# Editing a nanobody against a bacterial DUF2325 domain-containing protein

The target is a bacterial DUF2325 domain-containing protein, or possibly one domain of it.

Target sequence: MCVALIGGMDRLKREYERTADGYDIDLRHFARGCPSFEKRLNGMDTIIIFTNRISHDARKVAIAKGNSMGVPVLMCHSSGISSLKRCLCEIKE

Starting nanobody, numbered sequentially along the chain: EVQLVESGGGLVQPGGSLRLSCAASGFTIIDYYIAWFRQAPGKEREGVSGILTGFDITYYADSVKGRFTISSDNAKNTVYLQMNSLRPEDTAVYYCARDRRPYTVATNEKYYDYWGKGTLVTVSS

The two are predicted to dock like this:
């Protein structure tokens, strides 16, 4: 399962990826301010958005892309590791 | 018990308007994406519009954009679909449904766990 994570902190990229590995999820992280991420979402099974660490415009682009791909887009209120774990559990459910 | 009850369907002339209601019980609409789907005779069911009120997120299919408006009244736990400038091709049974996961937007109907029974909208001269 391939999951895009949009937003959050670039310094936590390794920790995000390691956390996802514990759930057998191939995580692709796009930090806040990453330009042109829309095309790079192709092939993802699910999109997670850290809503506290993303621009309004980037959030709209991500939701529109998920809708066009027919994949779910999950909103997470915070960008910490415990928040990511909760979101990954909901995806695996 | 989770329930979704649609109302407001009927017969209307082309160019007319209707407002559909989806009254929810057993959960709060603030935490879930609520979407309208429609199915015309002989066609596959398709997504029309959706709302996640907790994040101020709305969606409209291209075929209804500019004509339909989705909204909610959180105190009444109810979602509305205002349908303006109706056309014969809008004739369908309209269903409201809830995404099974909180705070999650999806267009594919496979992600929805509770469905209303539907309300018929007929647009005919």
């Amino acid at each position: 399962m391939c999951v895009a994570l949009i937003g959050g902190m670039d310094r936590l990229k390794r920790e995000y990826e390691r956390t996802a590995d514990g759930y057998d999820i191939d995580l692709r992280h796009f930090a806040r301010g990453c330009p042109s991420f829309e095309k790079r979402l192709n092939g993802m099974d699910t999109i997670i958005i850290f809503t506290n660490r993303i621009s309004h415009d980037a959030r709209k682009v991500a939701i529109a892309k998920g809708n066009s791909m027919g994949v779910p887009v999950l909103m997470c209120h915070s960008s910490g590791i415990s928040s990511l774990k909760r979101c990954l559990c909901e995806i695996k459910e | 018990e989770v329930q979704l009850v649609e109302s407001g369907g009927g017969l209307v002339q082309p160019g007319g308007s209707l407002r559909l209601s989806c009254a929810a019980s057993g959960f709060t609409i603030i935490d879930y994406y609520i979407a309208w789907f429609r199915q015309a005779p002989g066609k596959e069911r398709e997504g029309v519009s959706g709302i996640l009120t907790g994040f101020d997120i709305t969606y409209y299919a291209d075929s209804v954009k500019g004509r339909f408006t989705i909204s909610s009244d959180n105190a009444k736990n109810t979602v509305y679909l205002q349908m303006n400038s109706l056309r014969p091709e809008d004739t369908a049974v309209y269903y409201c449904a809830r995404d099974r996961r909180p705070y999650t937007v999806a267009t594919n109907e496979k992600y929805y766990d509770y469905w209303g029974k539907g309300t018929l909208v007929t647009v005919s001269s």

All structures and outcomes here are computed by a prediction model rather than measured.

## Step 1: L52V and T107V

Predicted affinity falls sharply, so the starting design remains the parent. In the parent, CDR2 Leu52 grazes target Met75, while CDR3 Thr107 packs against target Asn67 and hydrogen-bonds to its backbone. Valine has threonine's shape but lacks the hydroxyl, which may matter beside a polar residue. The model cannot place the variant reliably, and either edit could be responsible.

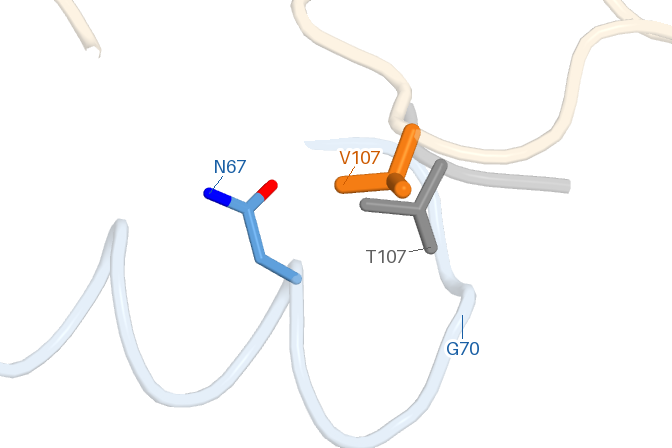
T107V near target Asn67 and Gly70, with the old side chain gray, the new one orange and target residues blue. Here and below, any dashes link polar atoms that lie close in one sampled model; the discussion ignores those that don't recur across predictions.

## Step 2: Y59R and P102L

This pair is computed to be highly unfavorable and is dropped. CDR2 Tyr59 rests on target Asn67, and CDR3 Pro102 brushes target Leu74 and Glu90. The edits exchange a ring for a flexible, charged chain and remove a constraint on the loop, but no dependable pose emerges to show which matters.

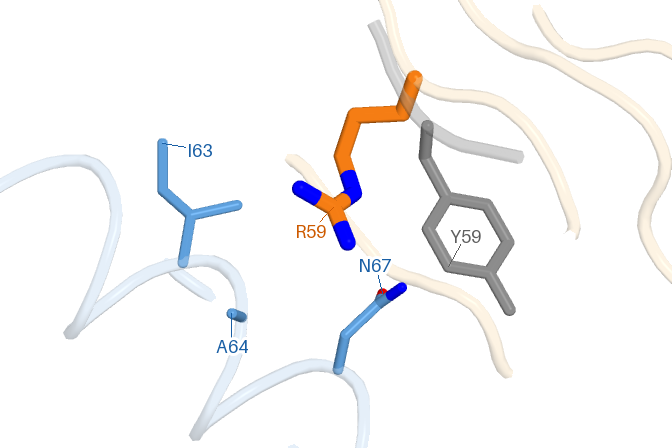
Y59R near target Ile63, Ala64 and Asn67.

## Step 3: T104F and T107Y

Predicted binding is weaker, and the parent stays. CDR3 Phe104 keeps threonine's contacts with target Pro72 and Leu74 and also reaches Glu90 and Ile91. Tyr107 lies against target Gly66 and Asn67 but loses the hydrogen bond, while binder Val105 stops packing on target Met75. The two rings reach more of the target, perhaps at the expense of the loop's fit.

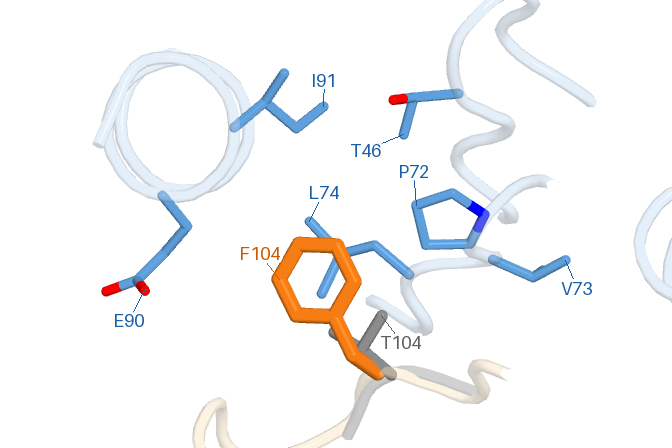
T104F among target Pro72, Leu74, Glu90 and Ile91.

## Step 4: P102N and N108E

By the model, this variant is much less likely to bind, and it is discarded. Both CDR3 positions make only glancing contacts in the parent, Pro102 with target Leu74 and Glu90, and Asn108 with target Gly70. Such light contacts do not explain why the variant has no reliable pose.

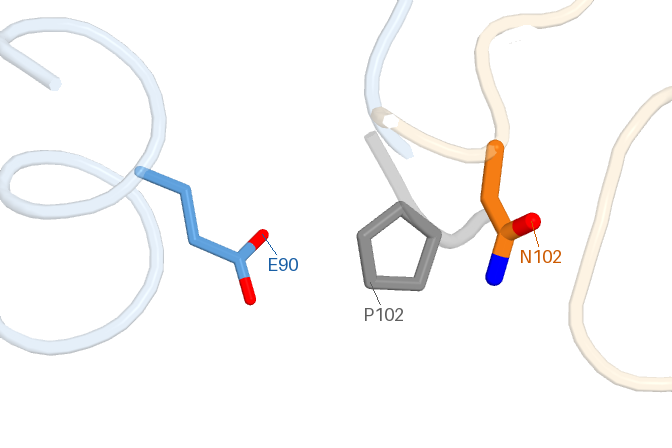
P102N overlaid on the parent's pose, near target Glu90.

## Step 5: I57Q, T104S and V105P

Predicted affinity decreases greatly, leaving the parent in place. CDR2 Ile57 packs against target Ile63 and Met75, and Thr104 against target Pro72 and Leu74; glutamine and serine offer less hydrophobic surface. Val105 forms a backbone hydrogen bond with target strand residue Val73, a pairing that proline, with no amide hydrogen, could disrupt. Any of these might account for the uncertain pose.

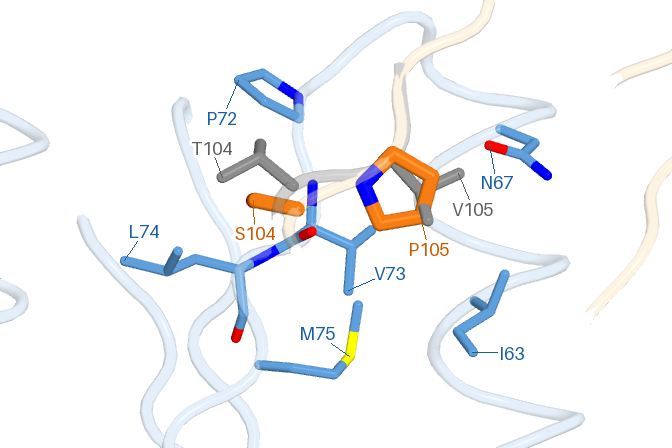
T104S and V105P overlaid on the parent's pose, along target Pro72, Val73, Leu74 and Met75.

## Step 6: R101Y and Y111F

Predicted binding is far weaker, and neither edit is kept. In the parent, CDR3 Arg101 and Tyr111 both lean on target Pro72. Aromatic rings often stack well on proline, yet adding a ring at 101 while removing the hydroxyl at 111 leaves no convincing complex. The contacts give no clear reason.

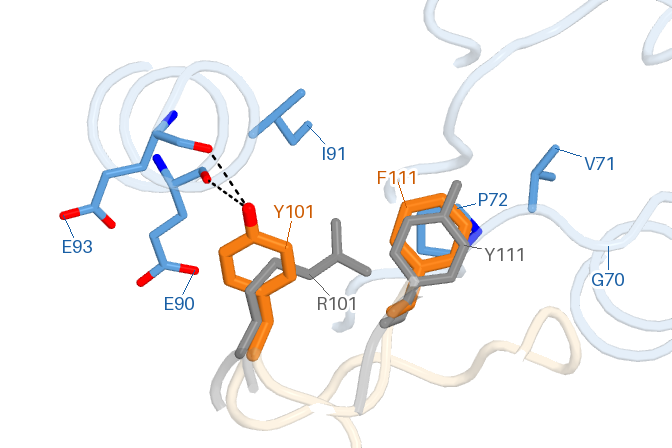
R101Y and Y111F near target Val71, Pro72 and Glu90.

## Step 7: F55Y, Y59L and E109D

The combination is computed to be favorable and becomes the parent. CDR2 Tyr55 retains phenylalanine's packing on target Thr51 and Met75 and the backbone hydrogen bond to target Arg59, but gives up His77. Binder position 59 switches from target Asn67 to Ile63, a plausible hydrophobic match for leucine. CDR3 position 109 has no lasting target contact before or after.

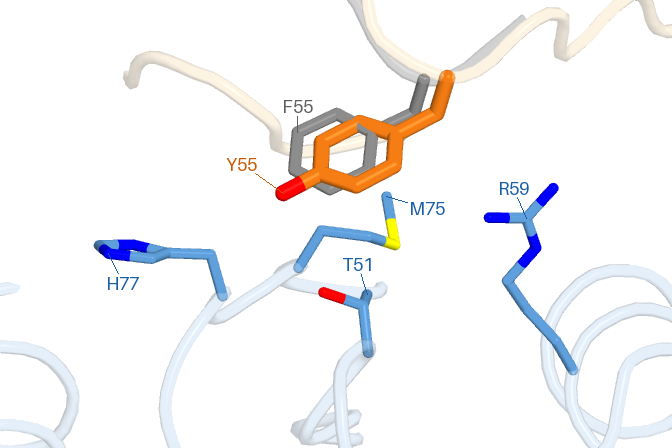
F55Y beside target Thr51, Arg59, Met75 and His77.

## Step 8: Y55F and L59Y

Predicted affinity decreases, so the parent is retained. Phe55 regains target His77, and Tyr59 returns from target Ile63 to Asn67. Because Asp109 is still present, this reversal points to the CDR2 pair as a source of the previous gain, without separating its two members.

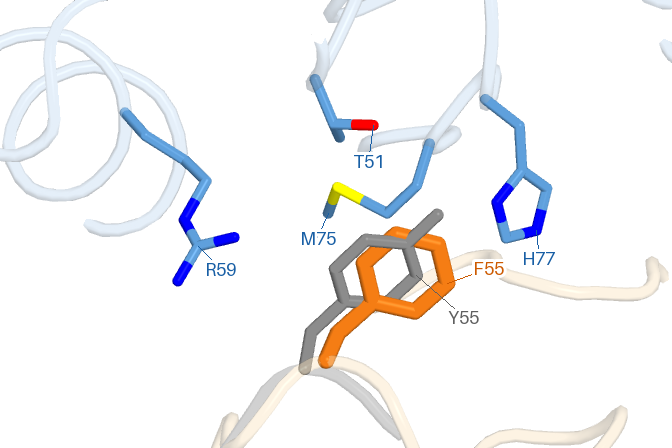
Y55F beside target Thr51, Arg59, Met75 and His77.

## Step 9: R101I and T107N

Predicted binding is stronger, and both edits carry forward. Ile101 packs against target Glu90, whereas arginine lay on Pro72. Isoleucine cannot form a salt bridge, so any benefit probably comes from shape or nonpolar contact. Asn107 rests on target Asn67, as threonine does in the parent, and keeps the position small and polar.

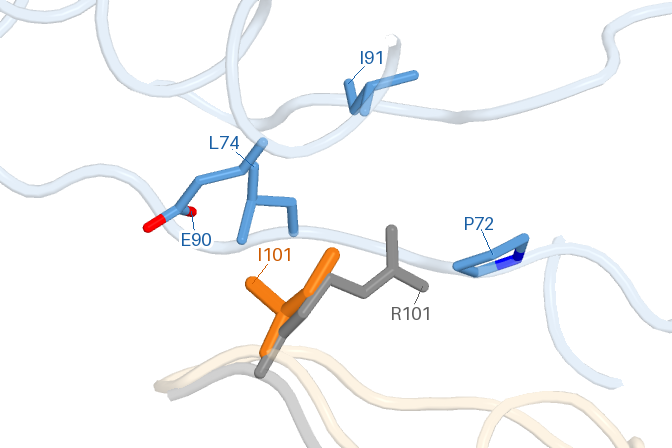
R101I near target Pro72, Leu74, Glu90 and Ile91.

## Step 10: I29V and N107T

Predicted affinity is essentially unchanged, and the parent stands. CDR1 position 29 makes no persistent target contact with either side chain. Thr107 packs on target Asn67 and adds a hydrogen bond to its backbone, with no evident net benefit. This suggests that R101I mattered more in step 9, although I29V clouds the comparison.

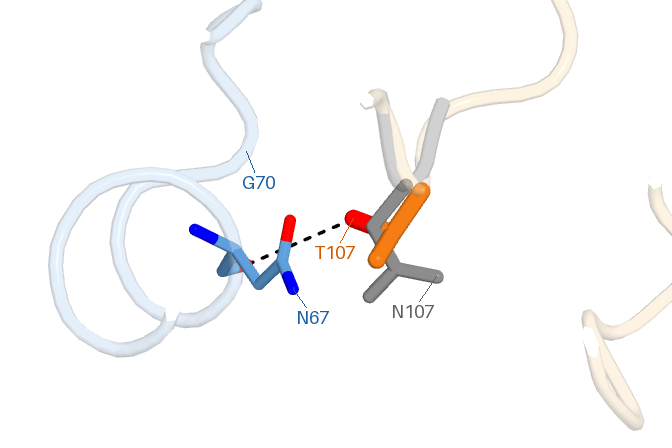
N107T near target Asn67 and Gly70.

## Step 11: Y33A and N108G

These edits are computed to be strongly unfavorable and are set aside. CDR1 position 33 has no stable target contact either way, and Gly108 loses asparagine's faint touch on target Gly70. Yet the whole pose shifts. Binder Tyr55 trades target Thr51, Met75 and its hydrogen bond to Arg59 for His77, while binder Ile57 picks up target Thr51 and Leu59 picks up Met75. One or both of the original side chains may help hold the binding loops in shape.

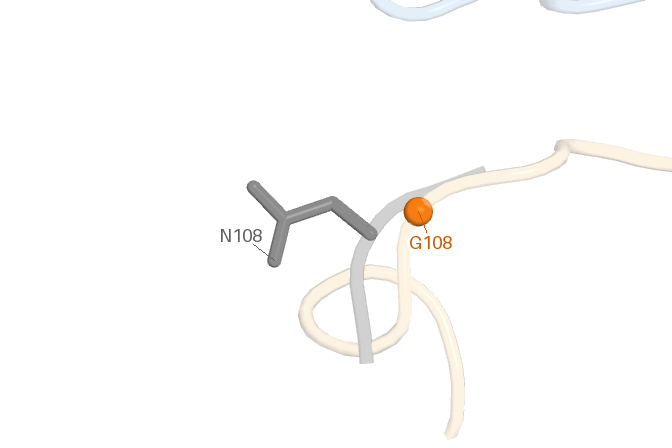
N108G with the parent overlaid on the new pose and no target residue close enough to draw.

## Step 12: L59R and R100V

The model rates this variant far less likely to bind, so the parent holds. Binder Leu59 packs on target Ile63, and CDR3 Arg100 lightly touches target Glu90 and Glu93. The edits put a charge at a hydrophobic contact and remove one near two acidic residues. As in step 2, a variant with arginine at 59 has no trustworthy pose, though again a second edit is involved.

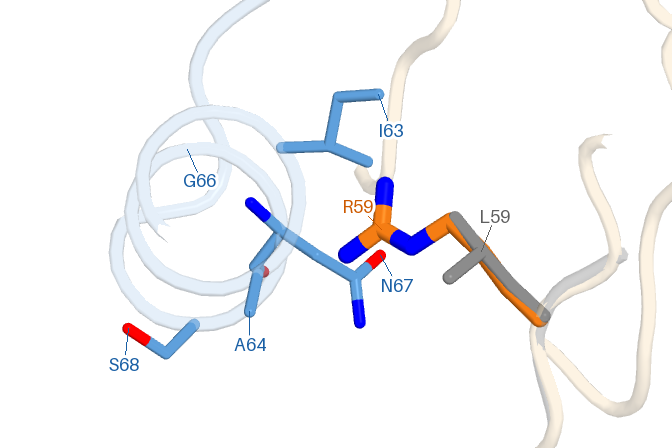
L59R overlaid on the parent's pose, near target Ile63, Ala64 and Asn67.

## Step 13: T104I and V105I

Predicted binding stays about level, and the edits are not adopted. Ile104 covers target Pro72 and Leu74 just as threonine does. Ile105 preserves the backbone bond to target Val73 and adds packing on Met75. Like the residues they replace, both are beta-branched, which may suit the extended backbone needed alongside a strand.

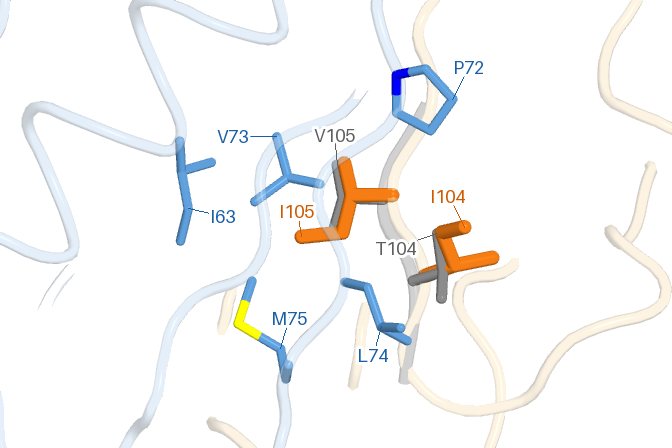
T104I and V105I along target Pro72, Val73, Leu74 and Met75.

## Step 14: L59S, P102G and Y111L

Predicted affinity drops steeply, and the parent is kept. Serine shortens the side chain that meets target Ile63, and leucine replaces the ring on target Pro72. Glycine could loosen CDR3 where Pro102 skims target Leu74. With the pose unresolved, these effects cannot be separated.

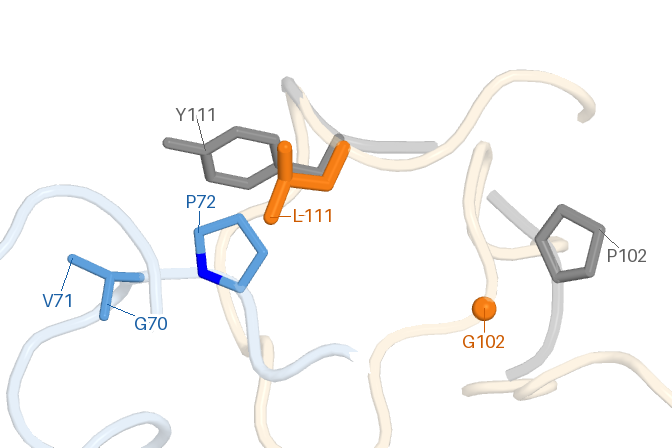
P102G and Y111L overlaid on the parent's pose, near target Gly70, Val71 and Pro72.

## Step 15: I30Y and P102K

Predicted affinity increases, making this variant the parent. CDR1 Tyr30, like isoleucine before it, makes no sustained target contact, and Lys102 only grazes target Leu74, as proline did. Lysine's charge might complement the target's acidic Glu90 and Glu93, but no such contact appears and the gain remains unexplained. Proline is evidently not required at 102.

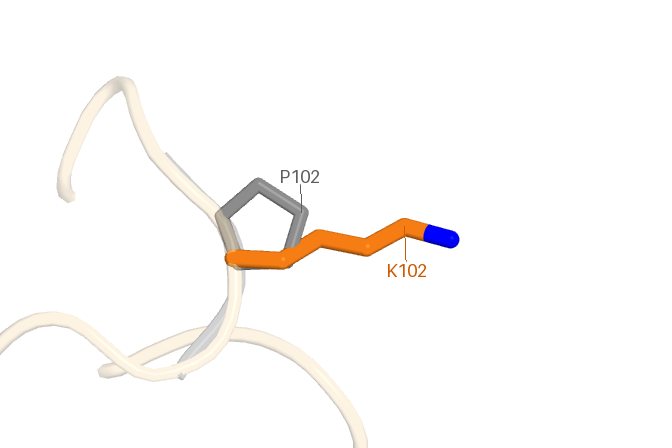
P102K, with no target residue close enough to draw.

## Step 16: L52M and N107D

Predicted binding is much weaker, so both edits are dropped. The contacts hardly differ: Met52 still brushes target Met75, and Asp107 still rests on target Asn67. Aspartate adds a negative charge and lacks asparagine's hydrogen-bond donor, which could be costly here. Methionine might instead disturb CDR2, since the other edit at 52 also accompanied a large predicted loss.

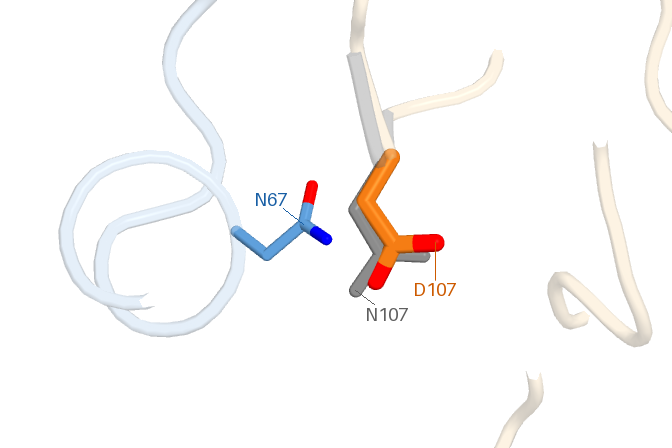
N107D beside target Asn67.

## Step 17: Y55Q, K102Y and T104Y

This set is computed to be very unfavorable, and the parent remains. Glutamine removes the ring that lies on target Thr51 and Met75. The tyrosines add bulk where Lys102 skims target Leu74 and Thr104 meets Pro72 and Leu74. Crowding at 104 would agree with step 3, but the model finds no reliable pose to support that idea.

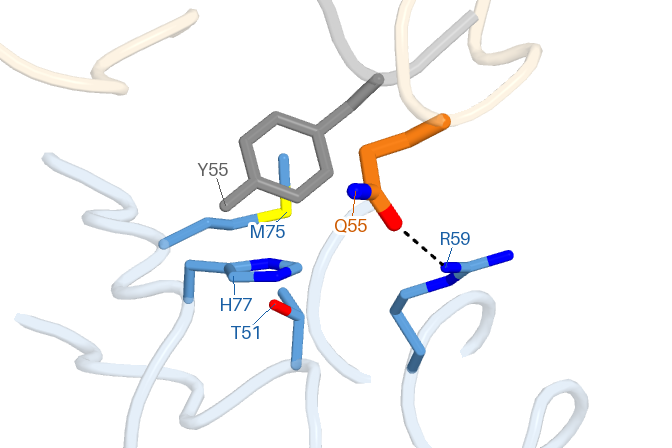
Y55Q near target Thr51, Arg59, Met75 and His77.

## What this target wants from a binder

The best design comes from step 15 and carries I30Y, F55Y, Y59L, R101I, P102K, T107N and E109D. Its interface is modelled with confidence, and its predicted binding is far stronger than the starting design's.

Final sequence: EVQLVESGGGLVQPGGSLRLSCAASGFTIYDYYIAWFRQAPGKEREGVSGILTGYDITLYADSVKGRFTISSDNAKNTVYLQMNSLRPEDTAVYYCARDRIKYTVANNDKYYDYWGKGTLVTVSS

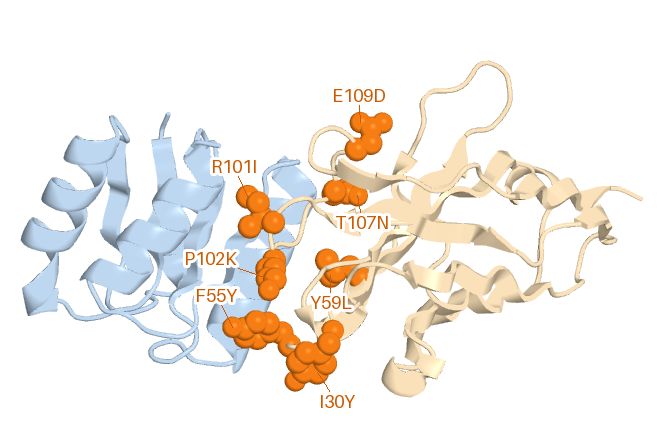
The final complex, with the target pale blue, the binder pale orange and side chains that differ from the start as orange spheres.

The predictions favor a CDR3 that pairs with the target's strand through backbone hydrogen bonds, from binder Tyr103 to target Met75 and from binder Val105 to target Val73. Beta-branched side chains suit 104 and 105. Binder Thr104, Ala106 and Tyr111 gather around target Pro72, and Ile101 lies against target Glu90. At 107, facing target Asn67, the model prefers a small, neutral, polar residue such as asparagine or threonine.

In CDR2, the predictions favor an aromatic ring at 55 over target Thr51 and Met75, with aliphatic residues at 57 and 59 against target Ile63. Tyr55 with Leu59 is the preferred pair.

The predictions discourage arginine or serine at 59, glutamine at 55 or 57, rings at 104, proline at 105, and valine, tyrosine or aspartate at 107. They also favor retaining binder Tyr33, Leu52, Arg100, Asn108 and Tyr111, although most of these touch the target little or not at all. Every edit was tested alongside others, so these preferences are inferences about individual positions.